Target, the GIY-YIG domain of Enterococcus faecalis UvrABC system protein C: DQPGCYLMKDKNGTIIYVGKAKILKNRVRSYFRGSHDTKTERLVSEIDDFEYIVTESNIEALLLEINLIHKNNPKYNI

Starting antibody Fv: VH: QVQLVQSGAEVKKPGASVKVSCKASGYTFTNYGLHWVRQAPGQGLEWMGYILPKYDFTKYNEKFKGKATMTSDTSASTAYMELSSLRSDDTAVYYCARGSKLGNYFDYWGQGTTVTVSS VL: DIVMTQSPSTLSASVGDRVTITCKASQSIYDRLAWYQQKPGKAPKLLISDASTLQSGVPSRFSGSGSGTEFTLTISSLQPDDFATYFCQQYFSQLWTFGQGTKLEIK

Computed backbone of the complex, before any changes:
Amino acid sequence: DQPGCYLMKDKNGTIIYVGKAKILKNRVRSYFRGSHDTKTERLVSEIDDFEYIVTESNIEALLLEINLIHKNNPKYNI
Amino acid sequence: QVQLVQSGAEVKKPGASVKVSCKASGYTFTNYGLHWVRQAPGQGLEWMGYILPKYDFTKYNEKFKGKATMTSDTSASTAYMELSSLRSDDTAVYYCARGSKLGNYFDYWGQGTTVTVSS
Amino acid sequence: DIVMTQSPSTLSASVGDRVTITCKASQSIYDRLAWYQQKPGKAPKLLISDASTLQSGVPSRFSGSGSGTEFTLTISSLQPDDFATYFCQQYFSQLWTFGQGTKLEIK
Repeated sequence: DQPGCYLMKDKNGTIIYVGKAKILKNRVRSYFRGSHDTKTERLVSEIDDFEYIVTESNIEALLLEINLIHKNNPKYNI
Repeated sequence: QVQLVQSGAEVKKPGASVKVSCKASGYTFTNYGLHWVRQAPGQGLEWMGYILPKYDFTKYNEKFKGKATMTSDTSASTAYMELSSLRSDDTAVYYCARGSKLGNYFDYWGQGTTVTVSS
Repeated sequence: DIVMTQSPSTLSASVGDRVTITCKASQSIYDRLAWYQQKPGKAPKLLISDASTLQSGVPSRFSGSGSGTEFTLTISSLQPDDFATYFCQQYFSQLWTFGQGTKLEIK
């Protein structure tokens, strides 16, 4: 229930997607609940774990997200 | 060291219910999905549904909605599946199986629980 | 649903033979495919994940290949312990499905 970033990891621990969420549990459930387009379905089939990094504010979460995407070049971001 | 130990065989009459347990040990129960798979006599394997305990999430194969209810007791590292309104075609071996964390493929299986439904 | 079709349904072979079992998916599942071995009265045992990744403790005579819609399990030199039923399983979709099985029998 706090601003933060989540990192999706595959079975090898590789970061494959970075996003923002205030409630990680709700975001995780949304990925597994329903059907998705083909690109999202492929992403979901590769998820092995989530990591969550809490930040103090929404602005800090946005900046962290940008930094993590640049550093890791995740397969499924853009 | 990962073990899934299931409750014993059950013989039931049509219309009854049965609750199968699956006690996990040797790993952190909440970090992995726990699945149920059935195998009717002489038949193949059929996925029934799973629980992601860490996320308090349960998903059923549509075929088994209303028939199966899947729950867990995290403090006991135990998953349960209850089958209601039993019919003869519910006769099968029911397996619990651990997913590869978020439930992709099944790396450890329980020994199976035979449920026989006969008049 | 993604339908997984195995061939052959039954295979007779002798110790020492090279054996190949095929699994076809009704749509592309990329490499999201596992293989299991099941002996009578026992639970399935995971052999291969991600189409080709051999699991710890599985003999090196087992190998898997393929991607997309067609996959194979190969046993390079059949041993007595290998007589069992083999299943493939896709995990691309969130409705996991198995092939119907291939029974490998001693000739």

Antibody residues are labelled VH or VL, unlabelled residues belong to the target, and numbering is sequential along each chain. CDR-H2 lies against a helical patch of Lys25, Val28, Arg29, Phe32 and Arg33. CDR-H3 meets Phe32, Ile47 and the strand formed by Asp48, Asp49 and Phe50, while VL covers the helix from Glu41 to Glu46 and reaches loop residue Lys11. All structures and binding outcomes here come from computation, not experiment.

## Design 1

The starting Fv, the initial reference, receives VH Tyr55Phe, Lys101Arg and Phe106Met. VH Tyr55 touches Lys25 and Val28, VH Lys101 pairs with Asp49, and VH Phe106 has no stable contact. The set is predicted to be neutral and is not kept. VH Phe55 trades Lys25 for Phe50 and Tyr52, and VH Arg101 retains the Asp49 salt bridge, so conserved chemistry may offset contacts lost elsewhere.

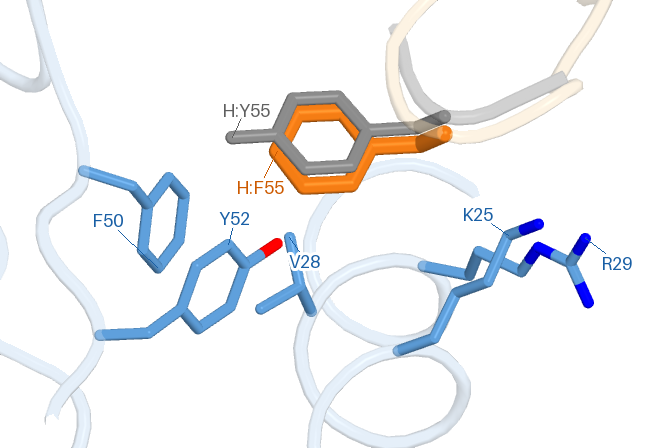
VH Tyr55Phe near Lys25, Val28, Phe50 and Tyr52, with the old side chain gray, the new orange and target residues blue. Throughout, dashed lines are the polar contacts of just the one model drawn; the text counts only contacts that most of the models share.

## Design 2

VH Asp56Gln and Leu102Met accompany VL Ser93Arg. VH Asp56 pairs with Arg29, VH Leu102 nestles against Phe32 and Ile47 through Phe50, and VL Ser93 grazes Glu41. Computed binding goes down sharply, with no reliable placement. Losing the salt bridge or the branched leucine's fit could be responsible.

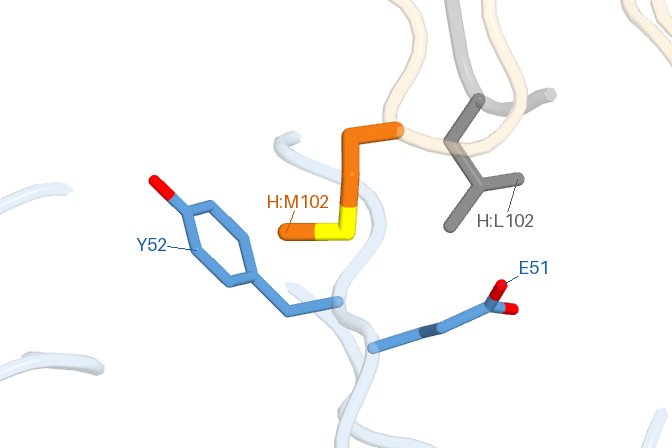
VH Leu102Met near Glu51 and Tyr52, with the reference overlaid on the new pose.

## Design 3

VH Ser100His alters a residue at the edge of Asp48, and VL Tyr30Gln replaces a ring resting on Arg42. The pair ranks far lower, and its binding mode is uncertain. Glutamine may be a poor substitute for a flat ring against arginine, or histidine may fit badly.

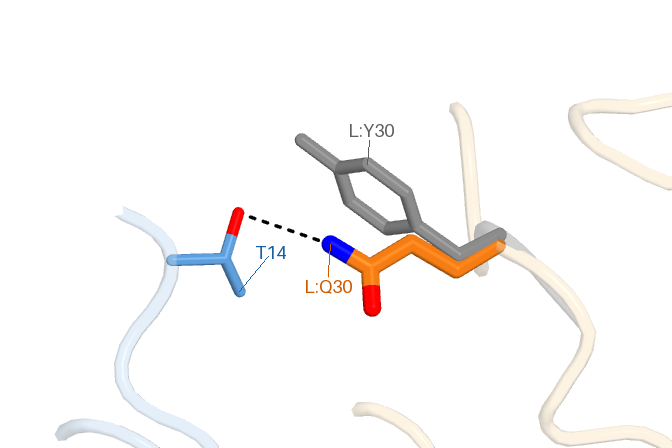
VL Tyr30Gln near Thr14, with the reference overlaid on the new pose.

## Design 4

VH Tyr55Asp, VH Leu102Arg and VL Phe92Thr replace side chains lying against Lys25 and Val28, Phe32 and the strand, and Glu41 and Arg42, respectively. The result is a large predicted loss with no dependable pose. Making three packing residues charged or polar probably removes too much nonpolar surface.

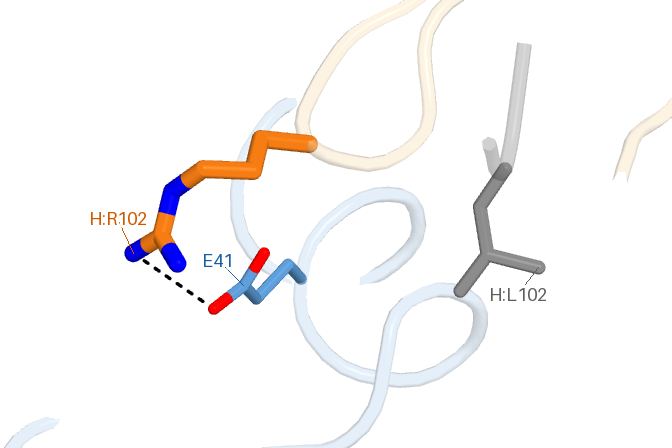
VH Leu102Arg near Glu41, with the reference overlaid on the new pose.

## Design 5

VH Lys101Arg and Asn104Pro change the CDR-H3 residues that pair with Asp49 and hydrogen-bond to the Ile47 backbone. The design scores far below the reference and cannot be placed reliably. Since the arginine is tolerated in design 1, suspicion falls on proline, which donates no hydrogen bond and constrains the loop.

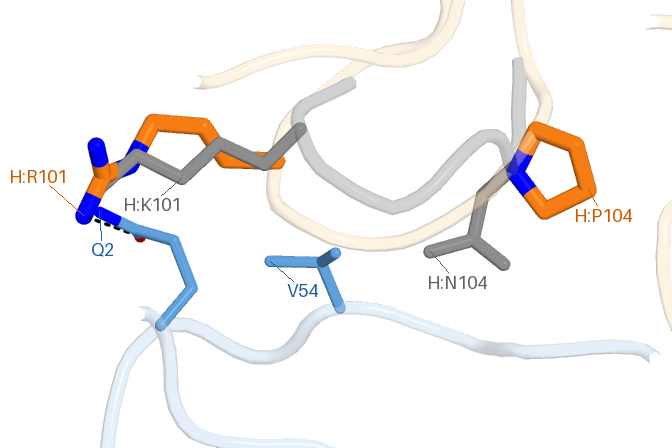
VH Lys101Arg and Asn104Pro near Gln2 and Val54, with the reference overlaid on the new pose.

## Design 6

VH Tyr55Phe, Asp56Gly and Phe57Leu alter the CDR-H2 stretch that covers Lys25, Val28, Arg29, Phe32 and Arg33. They are predicted to be strongly deleterious, leaving the pose unresolved. Glycine removes a charge and leucine a ring, and either may loosen the hold on this helical patch.

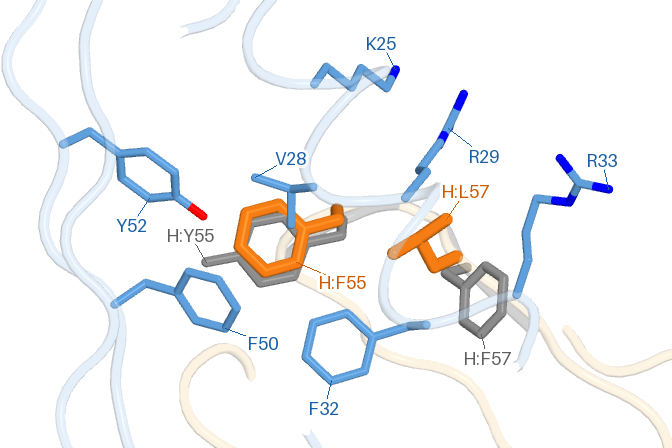
VH Tyr55Phe and Phe57Leu with Lys25, Val28, Arg29, Phe32 and Arg33.

## Design 7

VH Ser100Thr joins VL Arg32Lys and Phe92Tyr. VH Ser100 skims Asp48, VL Arg32 touches Glu46 and hydrogen-bonds to the Ser45 backbone, and VL Phe92 lies on Glu41 and Arg42. Computed binding goes up, and this becomes the reference. VL Tyr92 additionally reaches Ser45, whereas VH Thr100 and VL Lys32 make only marginal contact. The added hydroxyl plausibly suits this polar helix, though no mutation is isolated.

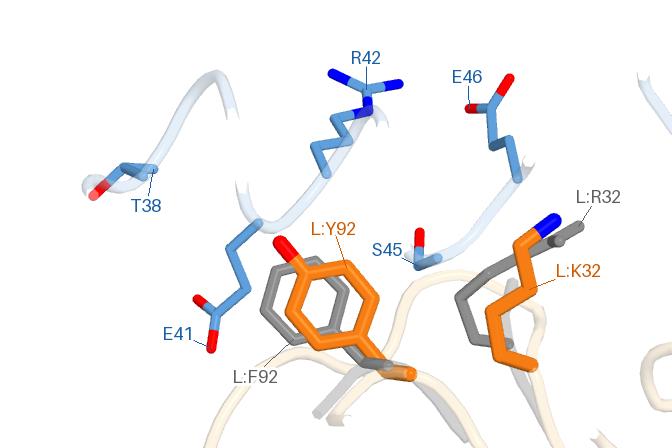
VL Phe92Tyr and Arg32Lys with Glu41, Arg42, Ser45 and Glu46.

## Design 8

VH Asp56Ser replaces the acidic partner of Arg29, and VL Gln94Phe changes a residue touching Phe32 and Val44. A large predicted loss follows, without a trustworthy pose. The missing charge or crowding by the new ring could explain it.

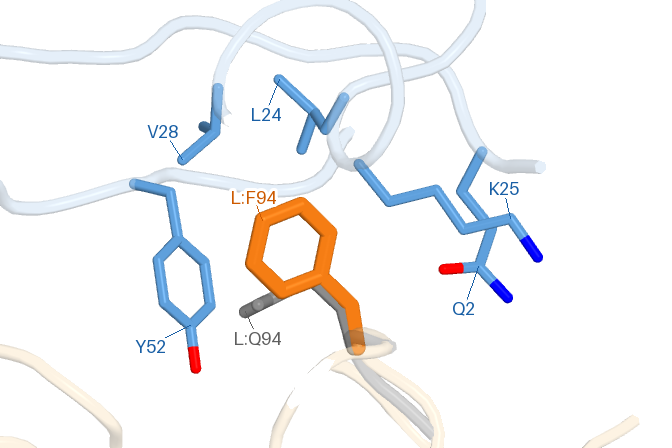
VL Gln94Phe near Leu24, Lys25, Val28 and Tyr52, with the reference overlaid on the new pose.

## Design 9

VH Asn104Pro is tested alone, at a residue that now only brushes Ile47. It ranks far lower, and no convincing complex emerges. With so little direct contact at stake, proline probably disturbs the shape of CDR-H3 in this sequence background.

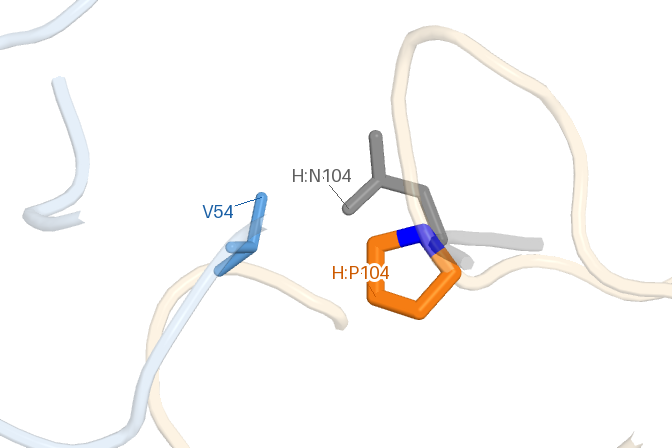
VH Asn104Pro near Val54, with the reference overlaid on the new pose.

## Design 10

VH Asp56Glu and Phe57Met come with VL Lys32Ile. VH Asp56 pairs with Arg29, VH Phe57 covers Arg29, Phe32 and Arg33, and VL Lys32 grazes Ser45 and Glu46. Computed binding goes down steeply, and the placement is unreliable. Glutamate keeps the charge, so its extra length, the lost ring or the nonpolar isoleucine may be at fault.

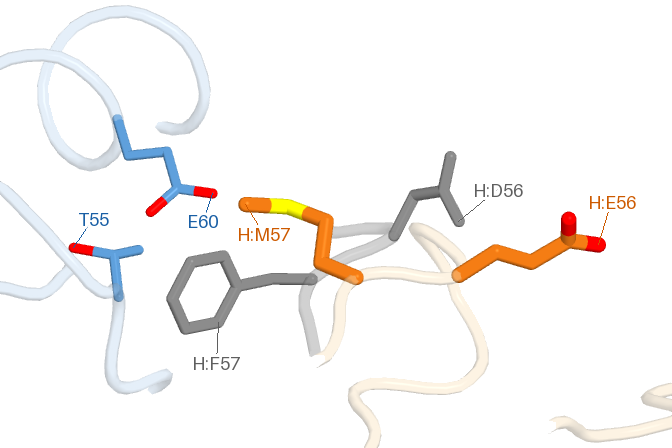
VH Phe57Met and Asp56Glu near Thr55 and Glu60, with the reference overlaid on the new pose.

## Design 11

VH Lys101Arg changes the partner of Asp49, while VL Tyr92Phe removes the hydroxyl from the ring on Glu41, Arg42 and Ser45. The pair scores below the reference. VH Arg101 forms salt bridges with both Asp48 and Asp49, but VL Phe92 loses Ser45. Together with design 7, this suggests that the hydroxyl matters more than the extra ion pairing.

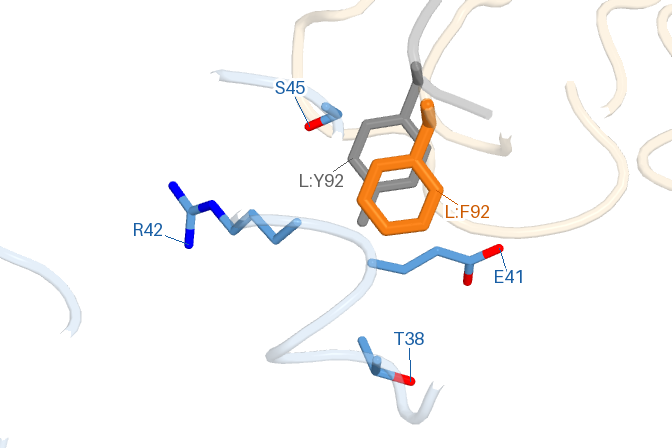
VL Tyr92Phe with Thr38, Glu41, Arg42 and Ser45.

## Design 12

VH Thr100Arg alone replaces a residue in marginal contact with Asp48. It is predicted to be beneficial and is carried into the reference. VH Arg100 forms a salt bridge with Asp48, so a long, positive side chain appears to engage an acid that threonine hardly reaches.

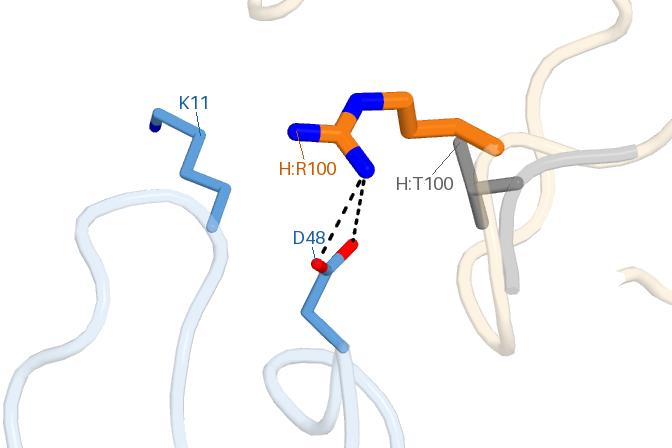
VH Thr100Arg with Lys11 and Asp48.

## Design 13

VH Phe57Leu, VH Arg100Leu and VL Lys32Arg change the ring on Arg29, Phe32 and Arg33, the partner of Asp48, and a contact with Ser45. The design ranks far lower. VH Leu57 keeps only Phe32, VH Leu100 touches Asp48 without pairing, and VL Arg32 brings positive charge close to Lys11. Each could contribute, despite new CDR-H2 bonds to the strand.

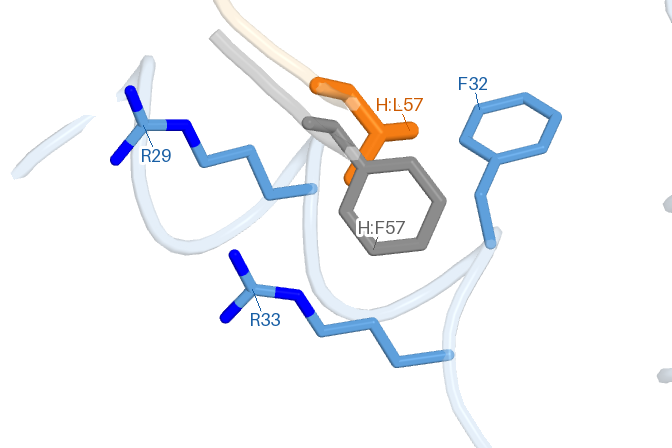
VH Phe57Leu with Arg29, Phe32 and Arg33.

## Design 14

VH Arg100Asp reverses the charge facing Asp48, and VL Tyr92Phe alters the ring on Glu41, Arg42 and Ser45. The predicted loss is large, with no credible pose. Repulsion from Asp48 probably compounds the loss of the hydroxyl.

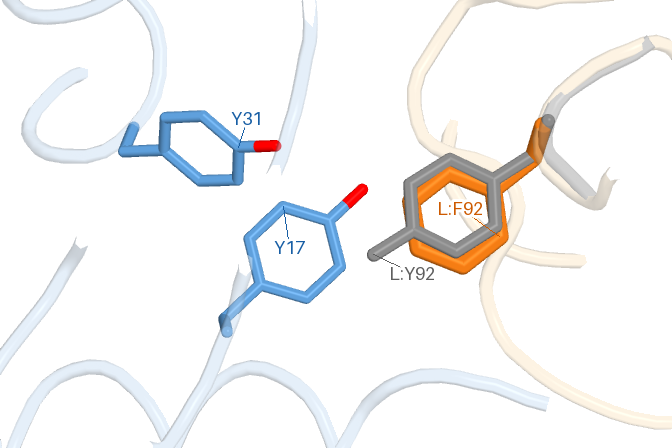
VL Tyr92Phe near Tyr17 and Tyr31, with the reference overlaid on the new pose.

## Design 15

VH Asn104Pro and Phe106Met change residues with no persistent target contact in the reference. Computed binding is essentially unchanged, and the reference stays. Neither new residue engages the target, so contacts do not explain why proline is now tolerated. VH Arg100 or VH Met106, both absent from designs 5 and 9, may help the loop accommodate it.

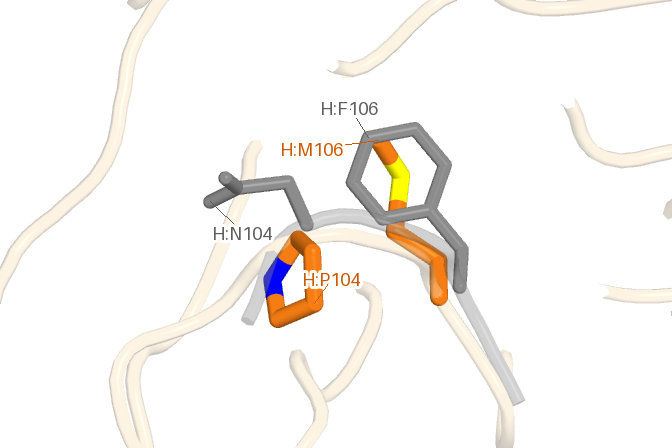
VH Asn104Pro and Phe106Met, with no target residue near enough to draw.

## Design 16

VH Leu52Met and VL Gln94Val replace residues touching Phe32 and Val44, respectively. Together they are predicted to be strongly deleterious. VH Met52 still meets Phe32, but the shorter VL Val94 no longer holds Val44. That gap is a plausible cause, although methionine cannot be excluded.

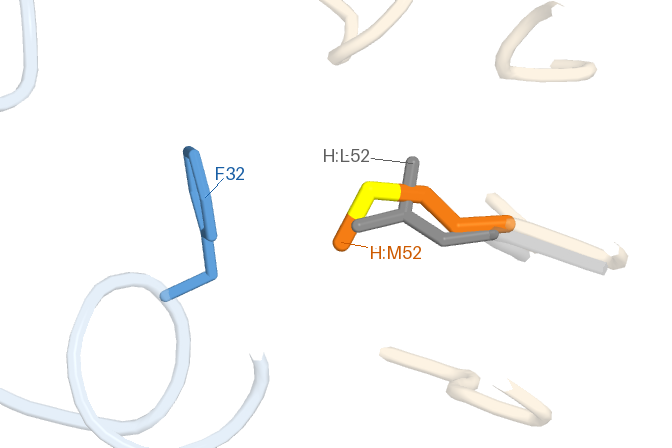
VH Leu52Met with Phe32.

## Design 17

VH Phe57Leu is combined with VL Tyr30Ser and Lys32Arg. VH Phe57 covers Arg29, Phe32 and Arg33, VL Tyr30 rests on Arg42, and VL Lys32 touches Ser45. The design scores far below the reference. VH Leu57 loses Arg33, VL Ser30 loses Arg42, and VL Arg32 again approaches Lys11. Reduced aromatic packing against the target's arginines is a likely contributor.

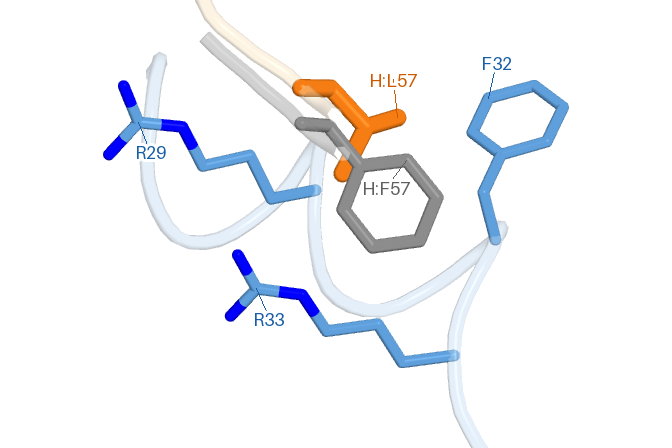
VH Phe57Leu beside Arg29, Phe32 and Arg33.

## Design 18

VH Phe106Met and Asp107Leu alter the base of CDR-H3, where neither residue has lasting target contact. A slight predicted gain makes this the reference. The new residues also stay off the target, but VH Arg100 now packs against Asp48 and VL Gln94 regains Phe32, which VH Leu52 loses. Any benefit is probably indirect, through loop positioning.

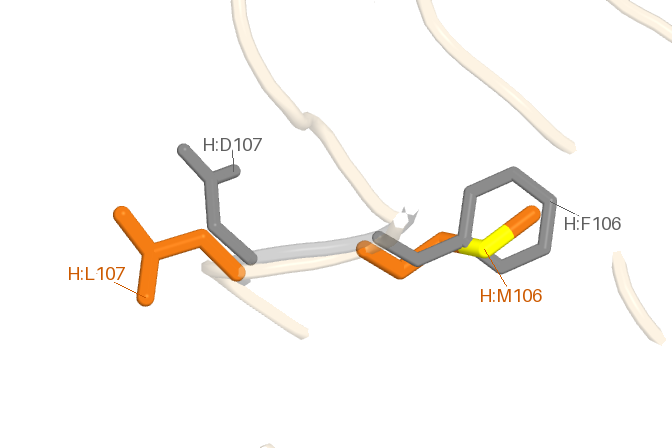
VH Phe106Met and Asp107Leu, with no target residue near enough to draw.

## Final design and target preferences

Design 18 is the best overall and ranks far higher than the start. It carries VH Ser100Arg, Phe106Met and Asp107Leu with VL Arg32Lys and Phe92Tyr, and its interface is predicted with moderate confidence.

Final sequence: VH: QVQLVQSGAEVKKPGASVKVSCKASGYTFTNYGLHWVRQAPGQGLEWMGYILPKYDFTKYNEKFKGKATMTSDTSASTAYMELSSLRSDDTAVYYCARGRKLGNYMLYWGQGTTVTVSS VL: DIVMTQSPSTLSASVGDRVTITCKASQSIYDKLAWYQQKPGKAPKLLISDASTLQSGVPSRFSGSGSGTEFTLTISSLQPDDFATYFCQQYYSQLWTFGQGTKLEIK

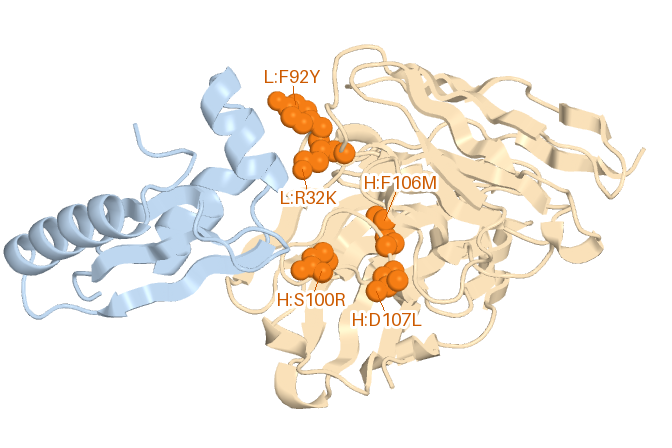
The final complex, with the target pale blue, the antibody pale orange and side chains that differ from the start as orange spheres.

The predictions favor positive charge against the acidic strand, with VH Arg100 on Asp48 and VH Lys101 on Asp49, beside a nonpolar VH Leu102 spanning Phe32 and the strand. On the helices they favor aromatic rings: VH Tyr55 on Lys25 and Val28, VH Phe57 on Arg29, Phe32 and Arg33, VL Tyr30 on Arg42, and VL Tyr92, which hydrogen-bonds to Glu41 in the final model. VL Gln94 reaches Phe32 and Val44, and VL Asp50 pairs with Lys11.

They disfavor removing those rings, replacing VH Asp56, VH Leu102 or VL Gln94, and putting an acid at VH position 100. Lysine appears safer than arginine at VL position 32, near Lys11, and proline at VH position 104 is tolerated in only one background tested. Only VH Thr100Arg and Asn104Pro are tested alone, so the other preferences are inferences from combined mutations and modelled contacts.